Scientist: The target is the SpoVG protein from Brucesealvirus: MNITSVRVGIIPNPKNSIVGMATIEIDKCLVLSSMKIVEGKNGLFVSMPSMKGKDKEGKDGYRDVFYFMDKSKIDKLNEVIIAEYIKKSGESMEPVSDGDIPF

The starting antibody Fv, with heavy (HC) and light (LC) chains each numbered sequentially, is: VH: QVQLVQSGAEVKKPGSSVKVSCKASGYSFRMSQIHWVRQAPGQGLEWMGIISVRLKRIYYNQRFKGRVTITADESTSTAYMELSSLRSEDTAVYYCARTDLYIGAAAYWGQGTLVTVSS VL: DIVMTQTPLSLSVTPGQPASISCRSSQSLLDSLGDTFLHWYLQKPGQSPQLLIYKVSNRYSGVPDRFSGSGSGTDFTLKISRVEAEDVGVYYCMQGTHTPDTFGQGTKLEIK

Predicted structure:
């Protein structure tokens, strides 16, 4: 599995902990969109898009639209997306166009 | 290069307050998370709290509840920690430290500010 | 609050010999996203703490490869494969998974 493209959108005046959005392309054949870049107490992390339904324990809540079963894949995804977010934040003060980042 | 420069040493009376400043150099102060950590003489490190400058969000160590106030001023790129109702056991070196947002750990530390509380 | 227990509290090592420091937490440091915010710091005499290892096993930029971290859950270890004179100081483990962040008591490393 190879991440073949990364696009990051910076939210310039966040209302909550979501500070950006991400879209990735895998193996030039799969686009994963609507990932959130979140600022927590321990820095940045990536949250998968979710929807209302049963959680992993079968209780009412939110369920990820997609997920990676392997921690090493999650870590690689975080590495690529967060590195791009930090690079983009350091190079430009202008927000990325919403038309280039699927929501 | 990220650099954190703290205010100078202070001598205070019990019952008073101290406000320690931490001036950040660099264009990313708005994106900073700033920890405050203290160290009593000959003792270990004690976490006091952290501020996310951009989110204006603060997490405090509850053992200092009501006595510590952490703030930030974006116009001067300076974070502050104020400790009130000082006691002799508050004598310590006070550090600020900035989180590296990618790695999630305090990677950049100020030089420390000695606060001495004595009558 | 999470109690972080370091052993030994003091360590005297001949240059070139290995050193190992243990850190045990009172609760698991594994969070719901699969991250473990366990870090190691060195405070050299008269200096501010400096980051060595973040998230259990990752060496921070500029840290020599003779330093390594390992562990999971509640048990963590910092190893120095060959101790050098510049490694003198107090080593702290620290957890950020739970609020408040907490440090171990420190392990003083000396050269004998």

Colleague: Every structure and binding outcome we discuss comes from computation, not from measurement.

Scientist: If the binder carries HC Q33→L and LC D101→Y, does its predicted binding get stronger?

Colleague: No, it is predicted to weaken. HC Q33, in CDR-H1, hydrogen bonds to target E39 and the backbone of G40 and G43, whereas leucine only rests against E39. In CDR-L3, tyrosine trades a salt bridge with target K41 for hydrogen bonds to N42 and the K41 backbone. HC I50 and LC G96 also lose hold of K41. Lost polar contacts are a plausible cause, though either mutation could be responsible. The start remains our reference, the best design so far.

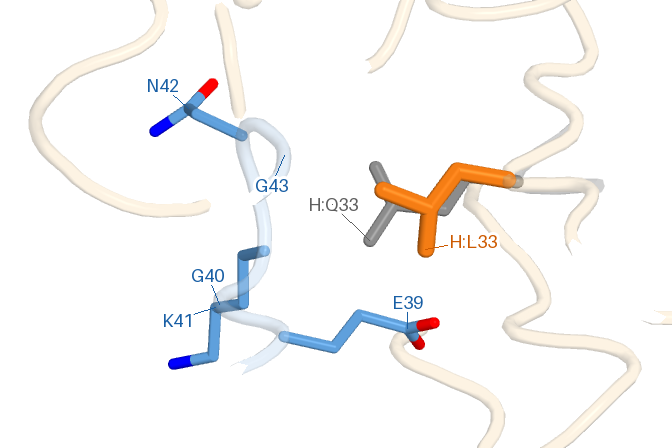
HC Q33→L beside target residues E39 to G43, with the old side chain gray, the new one orange and the target blue. Dashes in these pictures mark polar contacts in a single prediction; the description keeps to bonds found in a majority of the models.

Scientist: Do HC L101→M and LC G96→H leave affinity intact?

Colleague: No, predicted affinity drops sharply. In the reference, HC L101 in CDR-H3 lies against target L44, their backbones hydrogen bonded, and the backbone of LC G96 in CDR-L3 bonds to target K41 and N42. This candidate cannot be placed reliably on the target, so there are no new contacts to explain the drop.

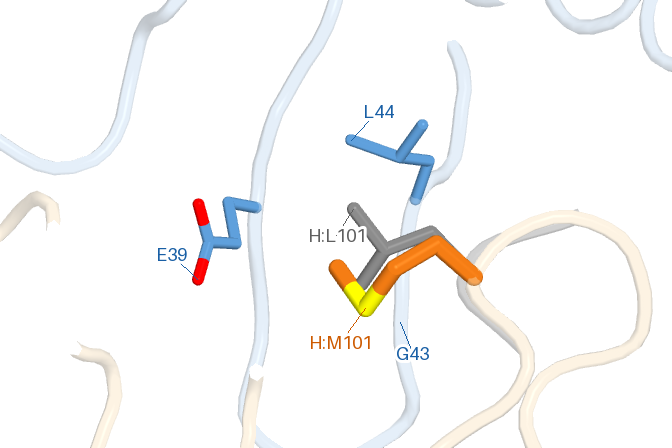
HC L101→M with target E39, G43 and L44.

Scientist: What is the expected outcome of HC L101→F with LC G96→V?

Colleague: Probably diminished binding. Phenylalanine touches target E39, G43, L44 and I86, but the backbone bond to L44 disappears, and HC Y102 loses contact with target I82. Valine keeps glycine's backbone bonds and leans on target N42. The bulky ring may displace CDR-H3, although the pair does not separate the two effects.

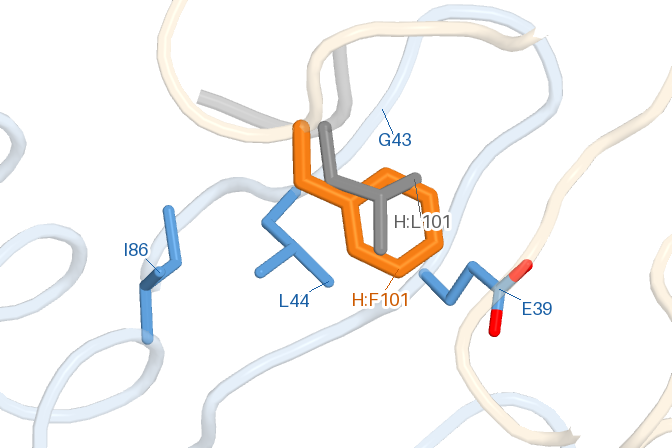
HC L101→F with target E39, G43, L44 and I86.

Scientist: Would LC D101→L alone strengthen binding?

Colleague: No, predicted binding stays about the same, and we keep the reference. The salt bridge to target K41 gives way to a glancing contact, and HC I50 also leaves that lysine. Meanwhile, the backbone of LC T97 gains a hydrogen bond to it, which may compensate.

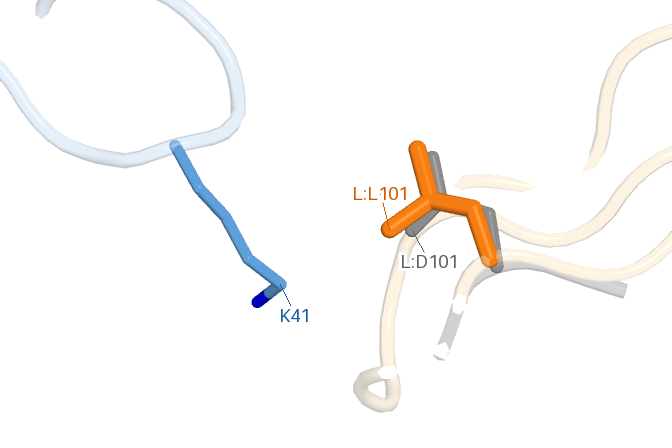
LC D101→L with target K41.

Scientist: Does LC D101→E preserve affinity?

Colleague: No, computed affinity falls steeply. Glutamate keeps the charge that pairs aspartate with target K41 and is just one carbon longer, yet no dependable bound arrangement emerges. Contacts cannot explain this. Since leucine is tolerated, charge alone is a poor guide here.

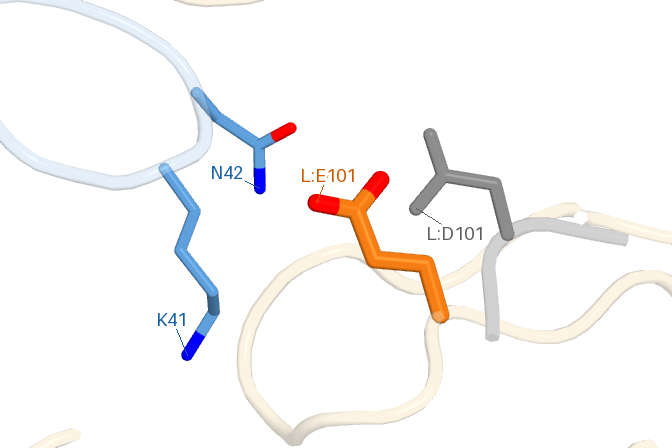
LC D101→E with target K41 and N42.

Scientist: What should we expect from LC G34→D and LC F37→S?

Colleague: Probably unchanged binding, so neither is kept. Both sit in CDR-L1. Glycine's backbone bond to target K71 and phenylalanine's contact with target N42 each dwindle to a faint touch. Aspartate forms no salt bridge with K71, despite the opposite charges. The original contacts appear dispensable in this combination.

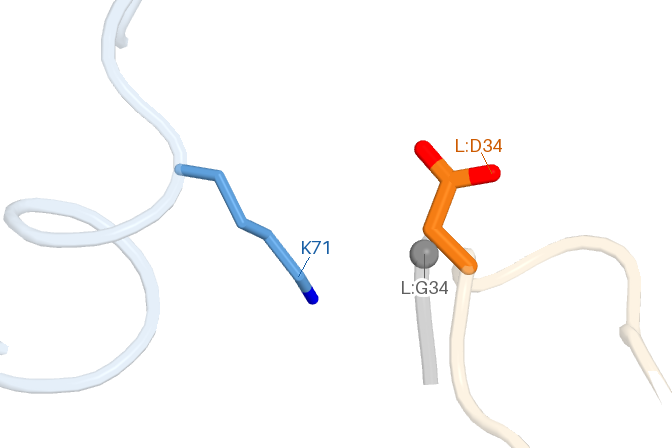
LC G34→D with target K71.

Scientist: If the binder carries only LC G96→E, does it bind more tightly?

Colleague: No, modelled binding weakens instead. The backbone bonds to target K41 and N42 survive, and the new side chain rests against N42, so no lost contact accounts for it. One possibility is that the carboxylate sheds water without finding a charged partner.

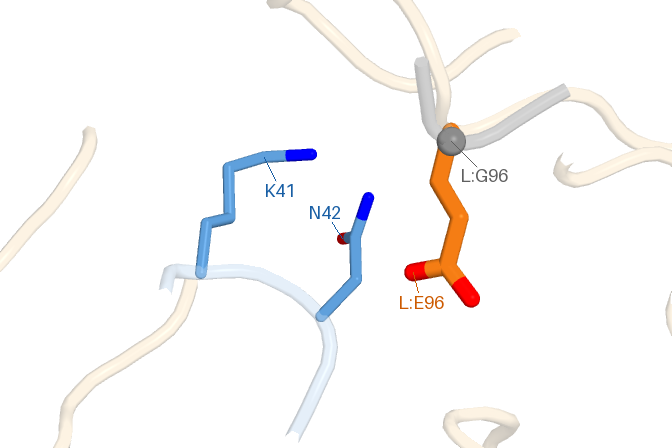
LC G96→E with target K41 and N42.

Scientist: Does HC Q33→Y leave affinity intact?

Colleague: No, predicted affinity drops. Tyrosine still hydrogen bonds to target E39 and presses against E39 and G43, but the bonds to the G40 and G43 backbone vanish and the binder shifts. HC R30 loses its bond to the backbone of target P12, and HC R54 loses both target P14 and its salt bridge with E39. New contacts, HC W47 with target K41 and HC L101 with target I86, apparently do not make up for that. Glutamine seems better sized to bond with this loop.

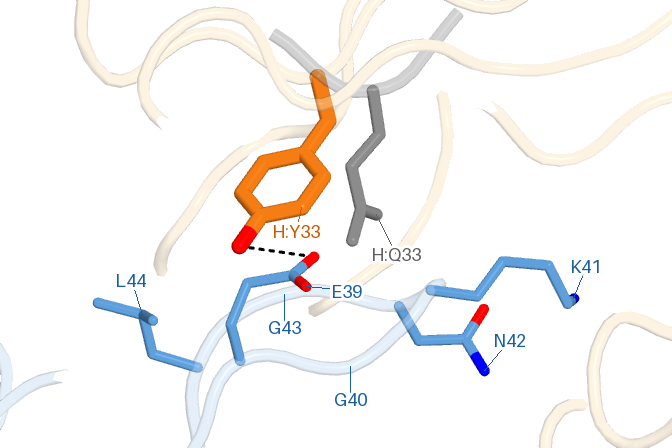
HC Q33→Y with target residues E39 to L44.

Scientist: What is the expected outcome of HC S28→K with LC T99→I?

Colleague: Probably improved binding, and this candidate becomes the reference. HC S28 in CDR-H1 has no steady partner, while the longer lysine brushes target S89, S92 and M93. In CDR-L3, threonine only grazes target K41, but isoleucine settles against it. A lysine's hydrocarbon stem suits a nonpolar neighbour, so that may help, but neither mutation is tested alone.

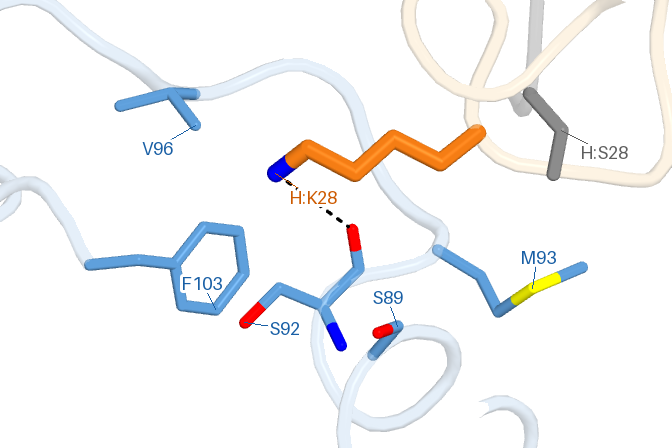
HC S28→K with target S89, S92, M93, V96 and F103.

Scientist: Would adding HC Y102→L make binding stronger?

Colleague: Yes, it is predicted to get stronger, and the mutation joins the reference. Both side chains at this CDR-H3 position lie against E79 and I82 on a target helix. Elsewhere, HC K28 gains contact with target G90. The smaller leucine may let the binder sit more snugly along the helix, though its own contacts show no clear advantage.

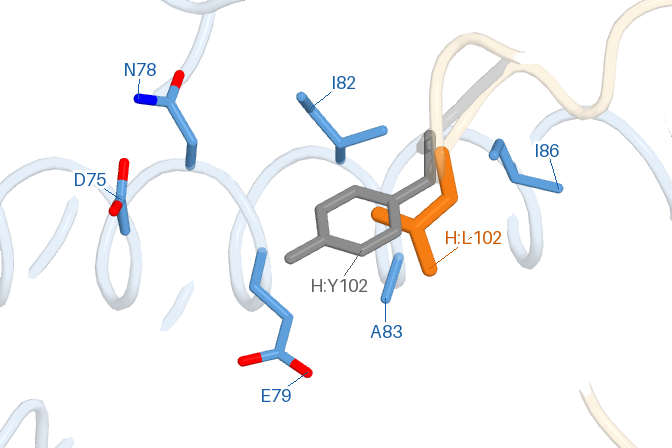
HC Y102→L with target D75, N78, E79, I82, A83 and I86.

Scientist: Is affinity preserved with HC G104→M and LC F37→S?

Colleague: No, computed affinity drops. Glycine in CDR-H3 only skims target N42 and G43. Methionine makes fuller contact with N42, while serine gives up most of phenylalanine's contact there. In CDR-H2, HC R57 gains a bond to the backbone of target E39, and HC L55 loses target S17. Because LC F37→S is tolerated in its earlier pairing, crowding by methionine is a reasonable but unproven suspicion.

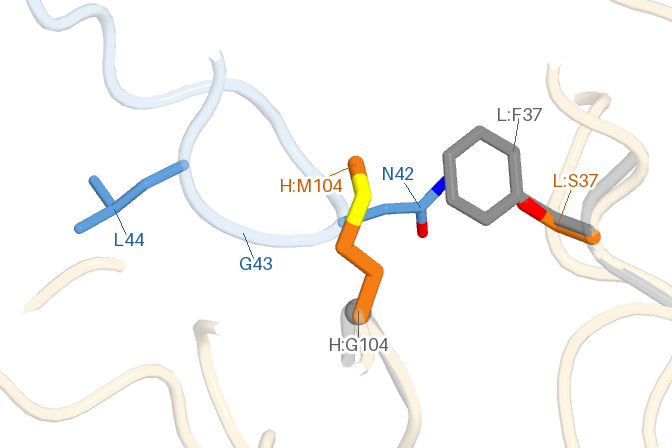
HC G104→M and LC F37→S with target N42, G43 and L44.

Scientist: What do you expect from HC R54→A with HC L101→P?

Colleague: Probably greatly diminished binding. HC R54 in CDR-H2 lies against target P14 and V19, forms a salt bridge with E39 and hydrogen bonds to Y85. Alanine scarcely reaches P14 and E39. Proline, which has no backbone NH, touches target I86 but loses leucine's bond and side-chain contact with L44. HC Y27 and HC K28 also lose target I86 and G90, respectively, although HC Q33 gains a bond to the K41 backbone. Two likely anchors go at once, so their shares are unknown.

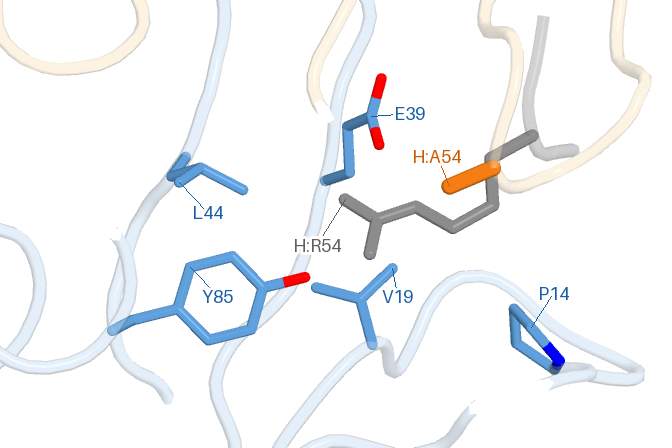
HC R54→A with target P14, V19, E39, L44 and Y85.

Scientist: If the binder carries LC L33→R and LC G96→N, does binding get stronger?

Colleague: Yes, predicted binding strengthens, and both enter the reference. In CDR-L1, arginine keeps leucine's contact with target F45 and adds a hydrogen bond to the V46 backbone. Asparagine loses the backbone bond to target K41 but keeps the one to N42, while its side chain touches and hydrogen bonds to N42. HC W47 in the framework gains contact with K41, and HC Y27 loses target I86. Either new hydrogen bond could contribute.

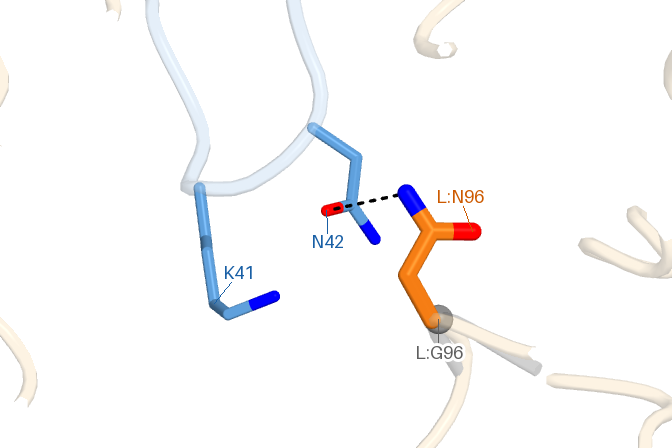
LC G96→N with target K41 and N42.

Scientist: Do LC Y60→F and the reversal LC N96→G leave affinity intact?

Colleague: Yes, predicted affinity is about the same, and the reference stands. LC position 60, in CDR-L2, has no steady target contact with either residue. Glycine restores the backbone bond to target K41, while the side-chain contacts with N42 and the HC W47 contact with K41 disappear. This suggests that LC R33 supplies much of the previous gain, provided LC Y60→F is itself neutral.

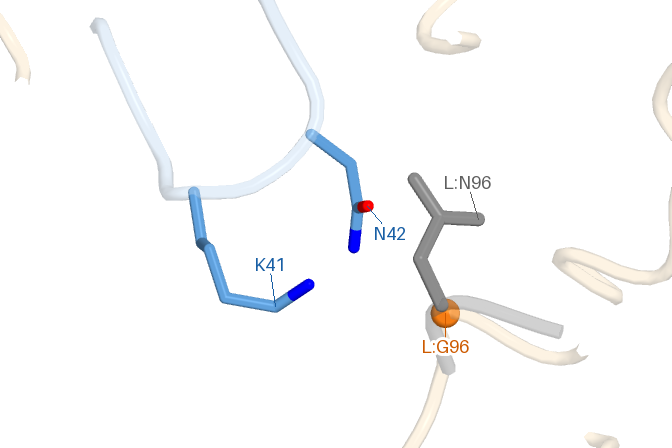
LC N96→G with target K41 and N42.

Scientist: What is the expected outcome of HC M31→F?

Colleague: Probably unchanged binding, so methionine stays. In CDR-H1, it rests against target Y85 and S89. Phenylalanine keeps only S89, while HC L101 gains contact with target G43. The ring appears to offer no net benefit.

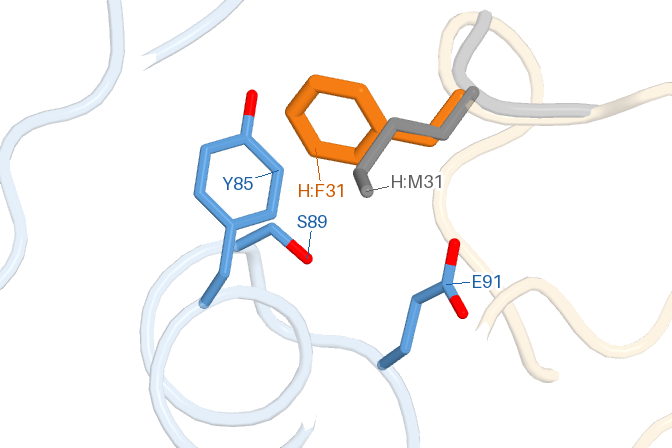
HC M31→F with target Y85, S89 and E91.

Scientist: Which candidate ranks best overall?

Colleague: The one carrying HC S28→K and Y102→L with LC L33→R, G96→N and T99→I. Its predicted binding is far better than the start's, and its interface is modelled with confidence. Its sequence is: VH: QVQLVQSGAEVKKPGSSVKVSCKASGYKFRMSQIHWVRQAPGQGLEWMGIISVRLKRIYYNQRFKGRVTITADESTSTAYMELSSLRSEDTAVYYCARTDLLIGAAAYWGQGTLVTVSS VL: DIVMTQTPLSLSVTPGQPASISCRSSQSLLDSRGDTFLHWYLQKPGQSPQLLIYKVSNRYSGVPDRFSGSGSGTDFTLKISRVEAEDVGVYYCMQNTHIPDTFGQGTKLEIK

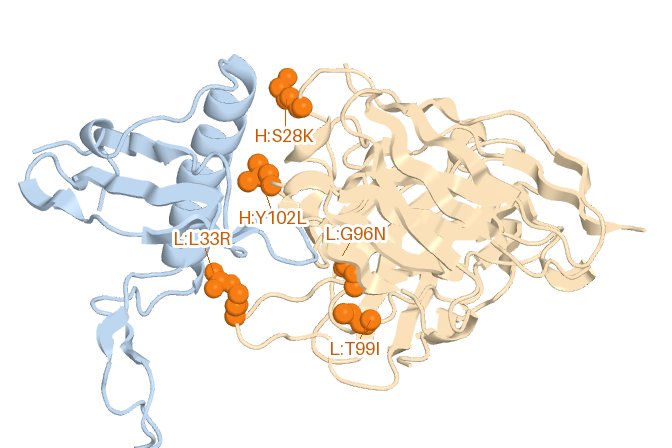
The whole final complex, with the target pale blue, the binder pale orange and the side chains that differ from the start as orange spheres.

Scientist: So what does this target want from a binder?

Colleague: The predictions favor a close polar fit around target E39 to L44. That means glutamine at HC 33 for E39 and the loop backbone, arginine at HC 54 for E39 and Y85, and leucine at HC 101 for backbone pairing with L44, although the evidence for the last two comes from paired mutations.

Around that core, they favor leucine over tyrosine at HC 102, against target I82, and a long hydrogen-bond donor such as arginine at LC 33, by target F45 and V46. Lysine at HC 28, near target G90, and nonpolar isoleucine at LC 99, against target K41, are favored together. LC 96 accepts glycine or asparagine, LC 101 aspartate or leucine, and HC 31 methionine or phenylalanine.

They disfavor glutamate at LC 96 or LC 101, tyrosine at HC 33, and the combinations that replace HC L101 or enlarge HC G104. Extra bulk against the target's central loop is a poor trade in these predictions when it costs the heavy chain its hydrogen bonds to the target backbone.